Mutating a minibinder against a Cryobacterium DUF4760 protein

The target is a DUF4760 domain-containing protein from an unclassified Cryobacterium, possibly just one domain of it. Its site is mostly helical, with a short loop, and mixes aromatic and charged side chains.

Target sequence: MELQMNLDWGDFPTWLGSSGALVAACLAGIISLQLRSRERKQAISSIHIDLTTGETAQARNVIGTVLYATDGLDLVGQREAISALFKLYWAVQRAQNTYRVYRLDAAAPGKMQGQEEFFLSWNFRELVENIVTFHRDYGERLHIKDEDAWNSFEERLRAGYPDLFNEFLASSAEG

Starting binder, 63 residues: MKKKLLKKIIQIIEEYKFKKGKGKPVSYLNVILLVDKYDIDKKSFRKVYYNNTDIFKELGVFQ

Folding the sequences together gives this model.
Amino acid sequence: MELQMNLDWGDFPTWLGSSGALVAACLAGIISLQLRSRERKQAISSIHIDLTTGETAQARNVIGTVLYATDGLDLVGQREAISALFKLYWAVQRAQNTYRVYRLDAAAPGKMQGQEEFFLSWNFRELVENIVTFHRDYGERLHIKDEDAWNSFEERLRAGYPDLFNEFLASSAEG
Amino acid sequence: MKKKLLKKIIQIIEEYKFKKGKGKPVSYLNVILLVDKYDIDKKSFRKVYYNNTDIFKELGVFQ
């Protein structure tokens, strides 16, 4: 019966070492969570910058002009419109990759549906909507209806964002 | 598009800019979020915006 008491007292240096290891593991876990939170915020900012500046912003303006301005395709030209469309395909793919890696779509309701997710969702939805609308209205005319880039975009959208796919692609077939 | 809708949107943006300070640019996203509060149809806003890009650039609205 002496084994119970002797193990407790005989293992005091081991117990101290085990307590230190536990504390270190807890601190490492806390630091890891803080780093992951920081990386997520940086990824959100990076997607925002990517969608709102530079080459992507110019492509979004070109497509928006074609879709919504009076005689917009004539103002822009066919070559520039097609070039802008391909740039938007790439922007969607980059955003989808980042969004999936950081599980931005899997965030719980509530705080994650606030400004952060609404901001990403709004820009991403507009990008998708404009791509689908352009392809629907100009795809045949510009000979881009059945291109591999479109088929890849559609497949990624169906697989990753079925609600958006149903909203924009299923609805557009009604026309 | 409709001149009445354009004037309404300009007024909304000018009131917003007044609160933030004169001469500061506003992003296109902030404008979309702003006009959504007034139940302005998104497609109608886009038509006004892309037909009047010179005016919105003058207002300091950038992509």
């Amino acid at each position: 019966m002496e084994l119970q008491m002797n193990l407790d007292w005989g293992d005091f240096p081991t117990w101290l070492g085990s307590s230190g290891a536990l504390v270190a593991a807890c601190l490492a876990g806390i630091i890891s969570l803080q780093l992951r939170s920081r990386e997520r915020k940086q990824a959100i900012s990076s997607i925002h910058i990517d969608l709102t500046t530079g080459e992507t912003a110019q492509a979004r303006n070109v497509i928006g002009t074609v879709l919504y301005a009076t005689d917009g395709l004539d103002l822009v030209g066919q070559r520039e419109a097609i070039s802008a469309l391909f740039k938007l395909y790439w922007a969607v793919q980059r955003a989808q990759n980042t969004y999936r890696v950081y599980r931005l779509d899997a965030a719980a309701p509530g705080k994650m549906q606030g400004q952060e997710e609404f901001f990403l969702s709004w820009n991403f939805r507009e990008l998708v909507e404009n791509i689908v609308t352009f392809h629907r209205d100009y795809g045949e005319r510009l000979h881009i209806k059945d291109e591999d880039a479109w088929n890849s975009f559609e497949e990624r959208l169906r697989a990753g964002y079925p609600d958006l796919f149903n909203e924009f692609l299923a609805s557009s077939a009604e026309g | 598009m409709k001149k009445k809708l354009l004037k309404k949107i300009i007024q909304i943006i000018e009131e917003y800019k007044f609160k933030k300070g004169k001469g500061k640019p506003v992003s296109y996203l902030n404008v979309i979020l702003l006009v959504d509060k007034y139940d302005i149809d998104k497609k109608s806003f886009r038509k006004v915006y892309y037909n009047n890009t010179d005016i919105f650039k003058e207002l300091g609205v950038f992509q």

Initially, the binder's second helix lay against the target's Phe118, Phe119, Trp122 and Glu126. Its third helix met the stretch from Asn61 to Thr70, along with Glu126 and Glu129. All structures and binding changes here were computed, not measured. Each candidate was made from the best design so far, the template, and compared with it.

Glu15→Asp/Leu29→Val was predicted to bind much more tightly and became the template. Position 15, in the first helix, made no lasting contact either way. In the second helix, leucine had touched the target's Phe119 and Trp122, whereas valine met Trp122 and Asn123. The binder's Asn30 now reached Phe119, and its Gln63 hydrogen-bonded to Arg60. The shorter side chain may have let the binder seat better, though neither mutation was tested alone.

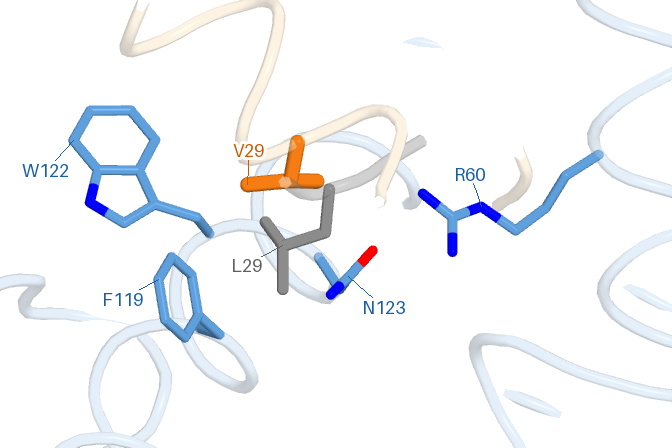
Leu29→Val near the target's Arg60, Phe119, Trp122 and Asn123, with the old side chain gray, the new one orange and target residues blue. Throughout, dashed lines are the polar contacts of just the one model drawn; the text follows the consensus of the predictions, so the two can differ.

Tyr50→Thr/Gln63→His was predicted to bind far more weakly, and the complex could not be modelled reliably. Tyr50, in the third helix, had covered the target's Asn61, Gly64, Thr65, Tyr68 and Ala69, a span too wide for threonine. The terminal Gln63 had hydrogen-bonded to Arg60 and Asn61. Either change could have been responsible.

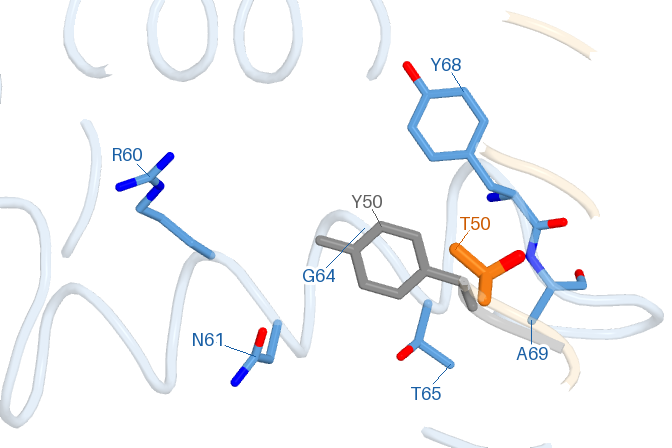
Tyr50→Thr laid onto the earlier pose, near the target's Asn61, Gly64, Thr65 and Tyr68.

With Ile13→Val/Lys47→Ile, predicted binding tightened, and this became the template. Position 13 stayed off the interface. In the third helix, Lys47 had only grazed the target's Tyr68, while isoleucine rested against it, although the binder's Tyr50 lost touch with Ala69. A hydrocarbon side chain suits an aromatic neighbour, but the gain belonged to the pair.

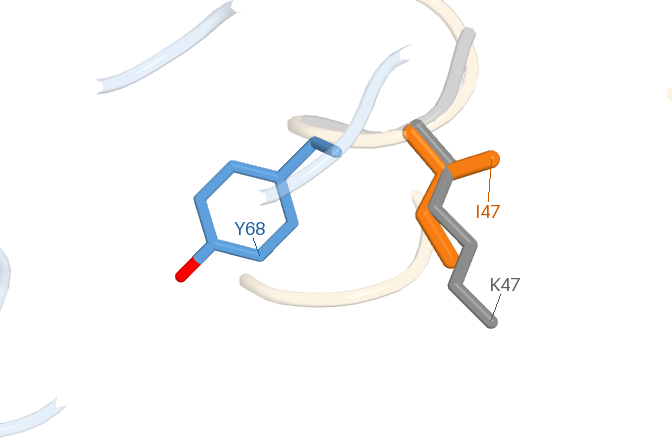
Lys47→Ile beside the target's Tyr68.

Arg46→Leu/Gln63→Glu was expected to bind much more weakly. Leucine kept Arg46's contact with the target's Tyr68 but could not replace its salt bridges to Glu126 and Glu129. Glu63 formed a salt bridge with Arg60 while giving up glutamine's contacts with Thr52, Ala57 and Asn61. The new charge pair apparently fell well short of covering these losses.

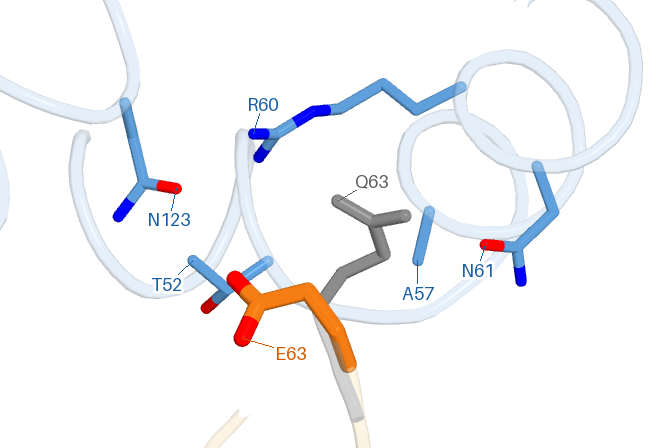
Gln63→Glu near the target's Thr52, Ala57, Arg60 and Asn61.

For Arg46→Glu/Tyr50→Phe, the prediction was far weaker binding, with no trustworthy placement of the binder. A negative charge where arginine had paired with the target's Glu126 and Glu129 would probably be repelled. Phenylalanine removed only Tyr50's hydroxyl, and the cost of that could not be separated out.

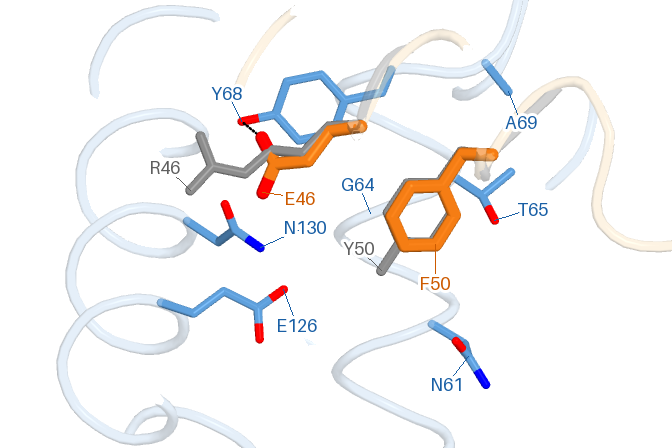
Arg46→Glu/Tyr50→Phe near the target's Asn61, Gly64, Tyr68 and Glu126.

Lys43→Leu/Tyr50→Trp was predicted to bind much more weakly, again without a dependable model. Lys43, in the third helix, had scarcely reached the target's Tyr68, so suspicion fell on position 50. Glycine leaves room on a helix surface for a ring, but the space over the target's Gly64 may not have suited the larger indole.

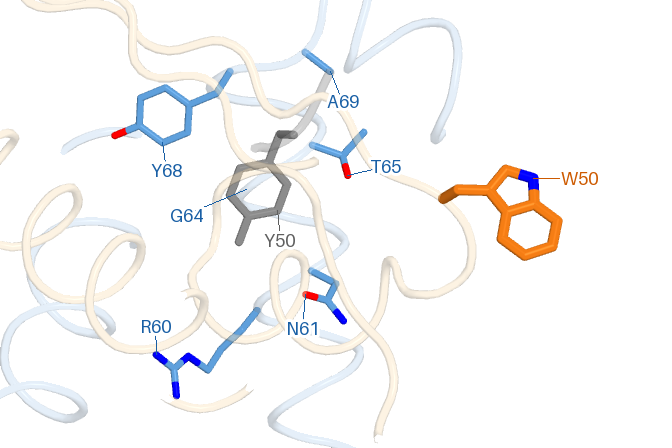
Tyr50→Trp laid onto the earlier pose, near the target's Asn61, Gly64, Thr65 and Tyr68.

Tyr28→Pro/Ile47→Lys weakened predicted binding sharply. Tyr28, in the second helix, had lain against the target's Glu126 and hydrogen-bonded to it; proline, with no hydrogen-bond donor, made no lasting contact. Lys47 only brushed Tyr68 and Thr70, and the binder's Asn51 lost hydrogen bonds to those residues. Both binding helices therefore appeared to loosen.

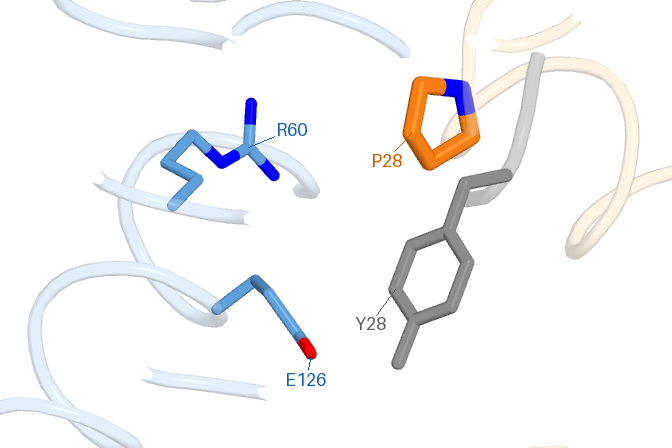
Tyr28→Pro near the target's Arg60 and Glu126.

Val29→Tyr/Arg46→Ile was predicted to bind far more weakly. The large ring at position 29 left the target's Trp122 and Asn123 for Thr52, Arg60 and Phe119. Ile46 touched Tyr68 and Trp122 but formed no salt bridges. The binder's Lys43 picked up Glu129, evidently too little to offset the changes.

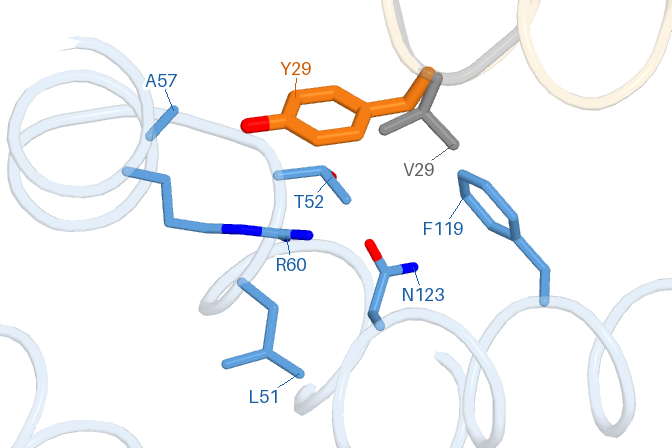
Val29→Tyr with the old binder laid onto the new pose, near the target's Thr52, Arg60, Phe119 and Asn123.

Much weaker binding was also predicted for Tyr50→Lys/Asn51→Asp, and the binder shifted. Lys50 met the target's Tyr68 and Thr70 but left the surface from Asn61 to Thr65. Asn51 had hydrogen-bonded to the Tyr68 backbone and to Thr70, whereas aspartate, lacking the amide's donor group, held no stable contact. The binder's Tyr28 moved over to Asn61 and Gly64, suggesting that the original pair helped fix the orientation.

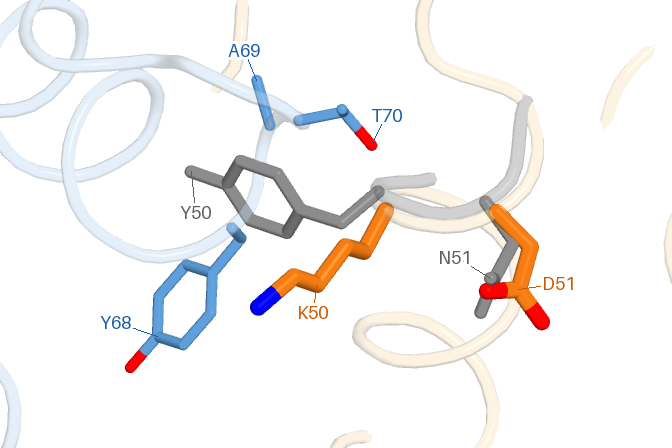
Tyr50→Lys/Asn51→Asp with the old binder laid onto the new pose, near the target's Tyr68, Ala69 and Thr70.

Val29→Asn/Ile47→Phe was computed to bind much more weakly. Asn29 hydrogen-bonded to the target's His48 and Asn123 and touched Phe119, but left Trp122, as did the binder's Leu33. Phe47 still lay against Tyr68. The new polar contacts may have been a poor trade for valine's nonpolar fit.

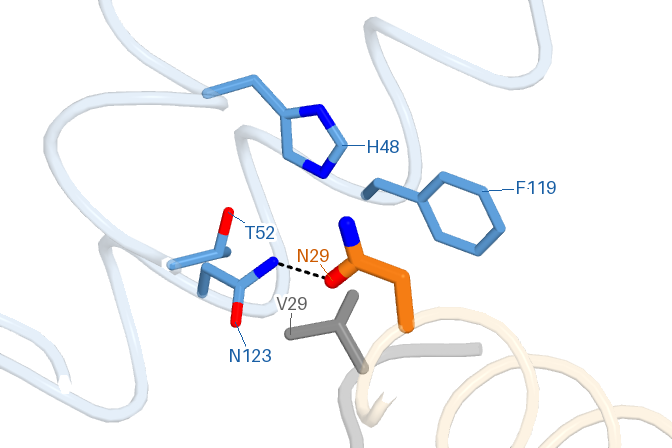
Val29→Asn with the old binder laid onto the new pose, near the target's His48, Phe119 and Asn123.

Arg46→Lys/Ile47→Val was predicted to bind more weakly. Lysine preserved the salt bridges to the target's Glu126 and Glu129 and the contact with Tyr68, which may explain why the loss was not larger. Valine hardly reached Tyr68. That shorter reach could have contributed, as could the loss of arginine's broad guanidinium group.

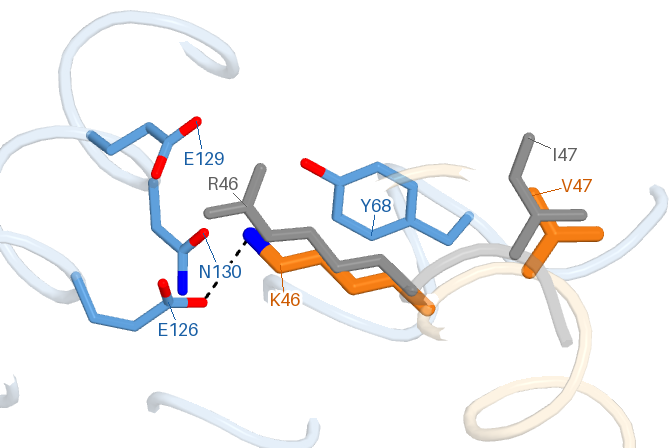
Arg46→Lys/Ile47→Val near the target's Tyr68, Glu126 and Glu129.

Predicted binding fell steeply with Arg46→Val/Ile47→Phe. Val46 retained contact with the target's Tyr68 but left Glu126 and Glu129 without its predecessor's charge, the likeliest cause. Phe47 only skimmed Tyr68 this time, and the binder's Gln63 let go of Arg60.

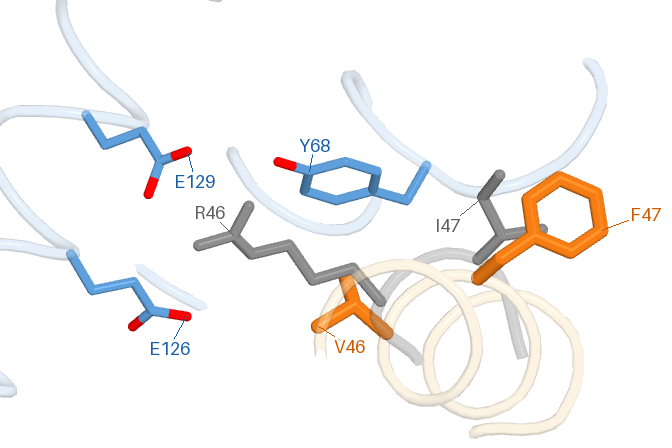
Arg46→Val/Ile47→Phe near the target's Tyr68, Glu126 and Glu129.

Asn30→Gln/Gln63→Asp was expected to bind more weakly. In the second helix, Gln30 touched the target's Phe119 just as asparagine had. Asp63 stayed against Thr52 and Ala57 but lost the hydrogen bonds to Arg60 and Asn61. Despite its complementary charge, it was perhaps too short to engage the arginine.

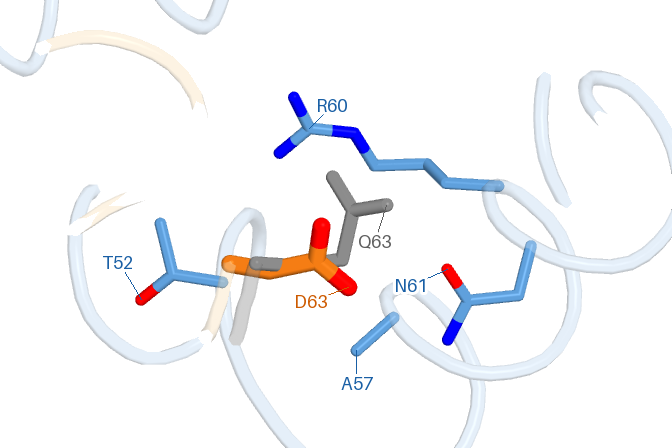
Gln63→Asp near the target's Thr52, Ala57, Arg60 and Asn61.

Val13→Ile/Val29→Leu, restoring two starting residues, was predicted to bind far more weakly. Position 13 remained away from the target. Leu29 returned to the target's Phe119 and Trp122, leaving Asn123, and the binder's Gln63 lost Thr52 and Arg60. This roughly mirrored the first candidate and strengthened the case for valine at 29, although an indirect effect of position 13 remained possible.

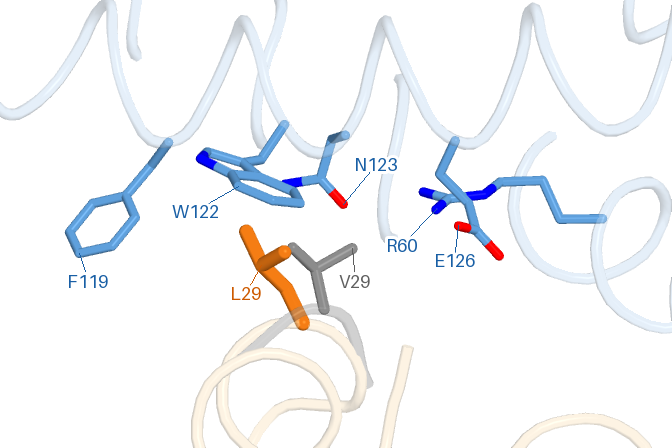
Val29→Leu near the target's Phe119, Trp122 and Asn123.

Arg46→Val/Tyr50→Met gave much weaker predicted binding and no reliable complex. The pair removed both the charge facing the target's Glu126 and Glu129 and the ring over Gly64 and Thr65. Flexible methionine was probably a poor substitute for that flat surface, but its share of the loss was unknown.

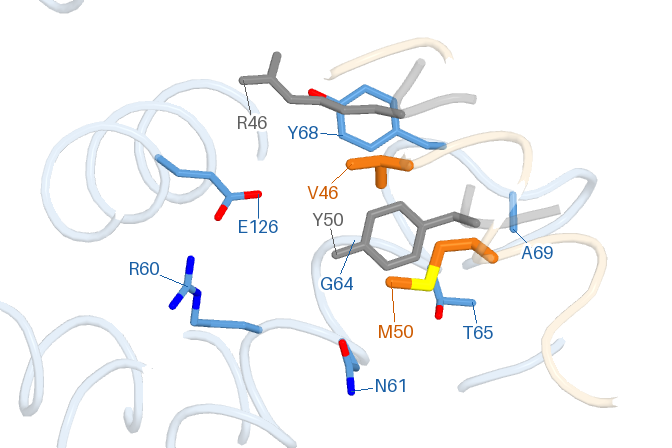
Arg46→Val/Tyr50→Met near the target's Gly64, Thr65, Tyr68 and Glu126.

Ile32→Met/Ile47→Ser was predicted to bind about as tightly as the template, which was kept. In the second helix, methionine settled against the target's Glu126, which Ile32 had only grazed, while Ser47 nearly lost touch with Tyr68. Either the changes offset each other or neither mattered much, so isoleucine at 47 did not appear indispensable.

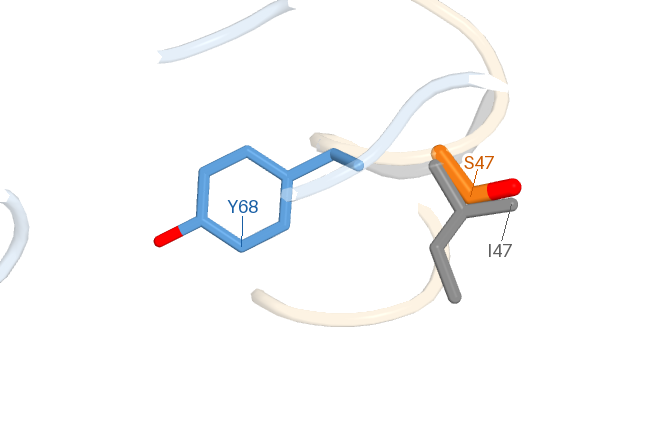
Ile47→Ser beside the target's Tyr68.

The best design overall came from the third candidate and carried Ile13→Val/Glu15→Asp/Leu29→Val/Lys47→Ile. It was predicted to bind much more tightly than the starting binder, with a confidently modelled interface.

Final sequence: MKKKLLKKIIQIVEDYKFKKGKGKPVSYVNVILLVDKYDIDKKSFRIVYYNNTDIFKELGVFQ

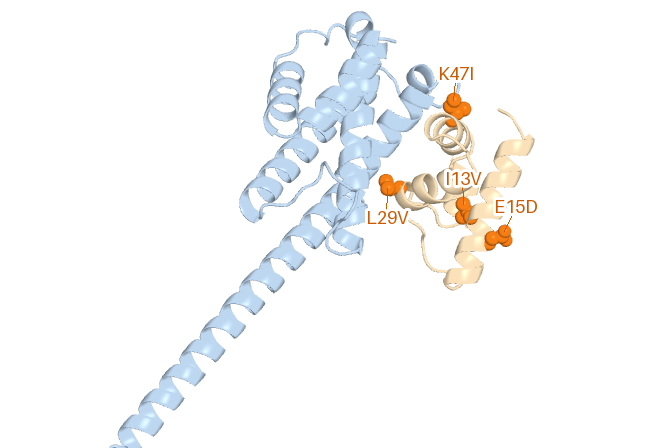
The final complex, with the target pale blue, the binder pale orange and the side chains that differ from the start as orange spheres.

Although mutations always came in pairs, the predictions favored a consistent pattern. The binder's third helix did best with a positive charge at 46, preferably arginine, facing the target's Glu126 and Glu129; tyrosine at 50 across Asn61, Gly64, Thr65 and Tyr68; and asparagine at 51 bonding to Tyr68 and Thr70. Isoleucine at 47 fitted against Tyr68 but seemed more negotiable.

On the binder's second helix, the predictions favored Tyr28 hydrogen-bonding to the target's Glu126 and a small, nonpolar valine at 29 against Trp122 and Asn123, with Asn30 and Leu33 covering the aromatic patch of Phe118, Phe119 and Trp122. At the binder's tail, Gln63 supplied a neutral amide for Arg60 and Asn61. The changes to avoid, judging by the pairs predicted to bind more weakly, were removing or reversing the charge at 46, replacing Tyr50, putting proline at 28, making 29 larger or polar, and placing an acid at 51 or 63.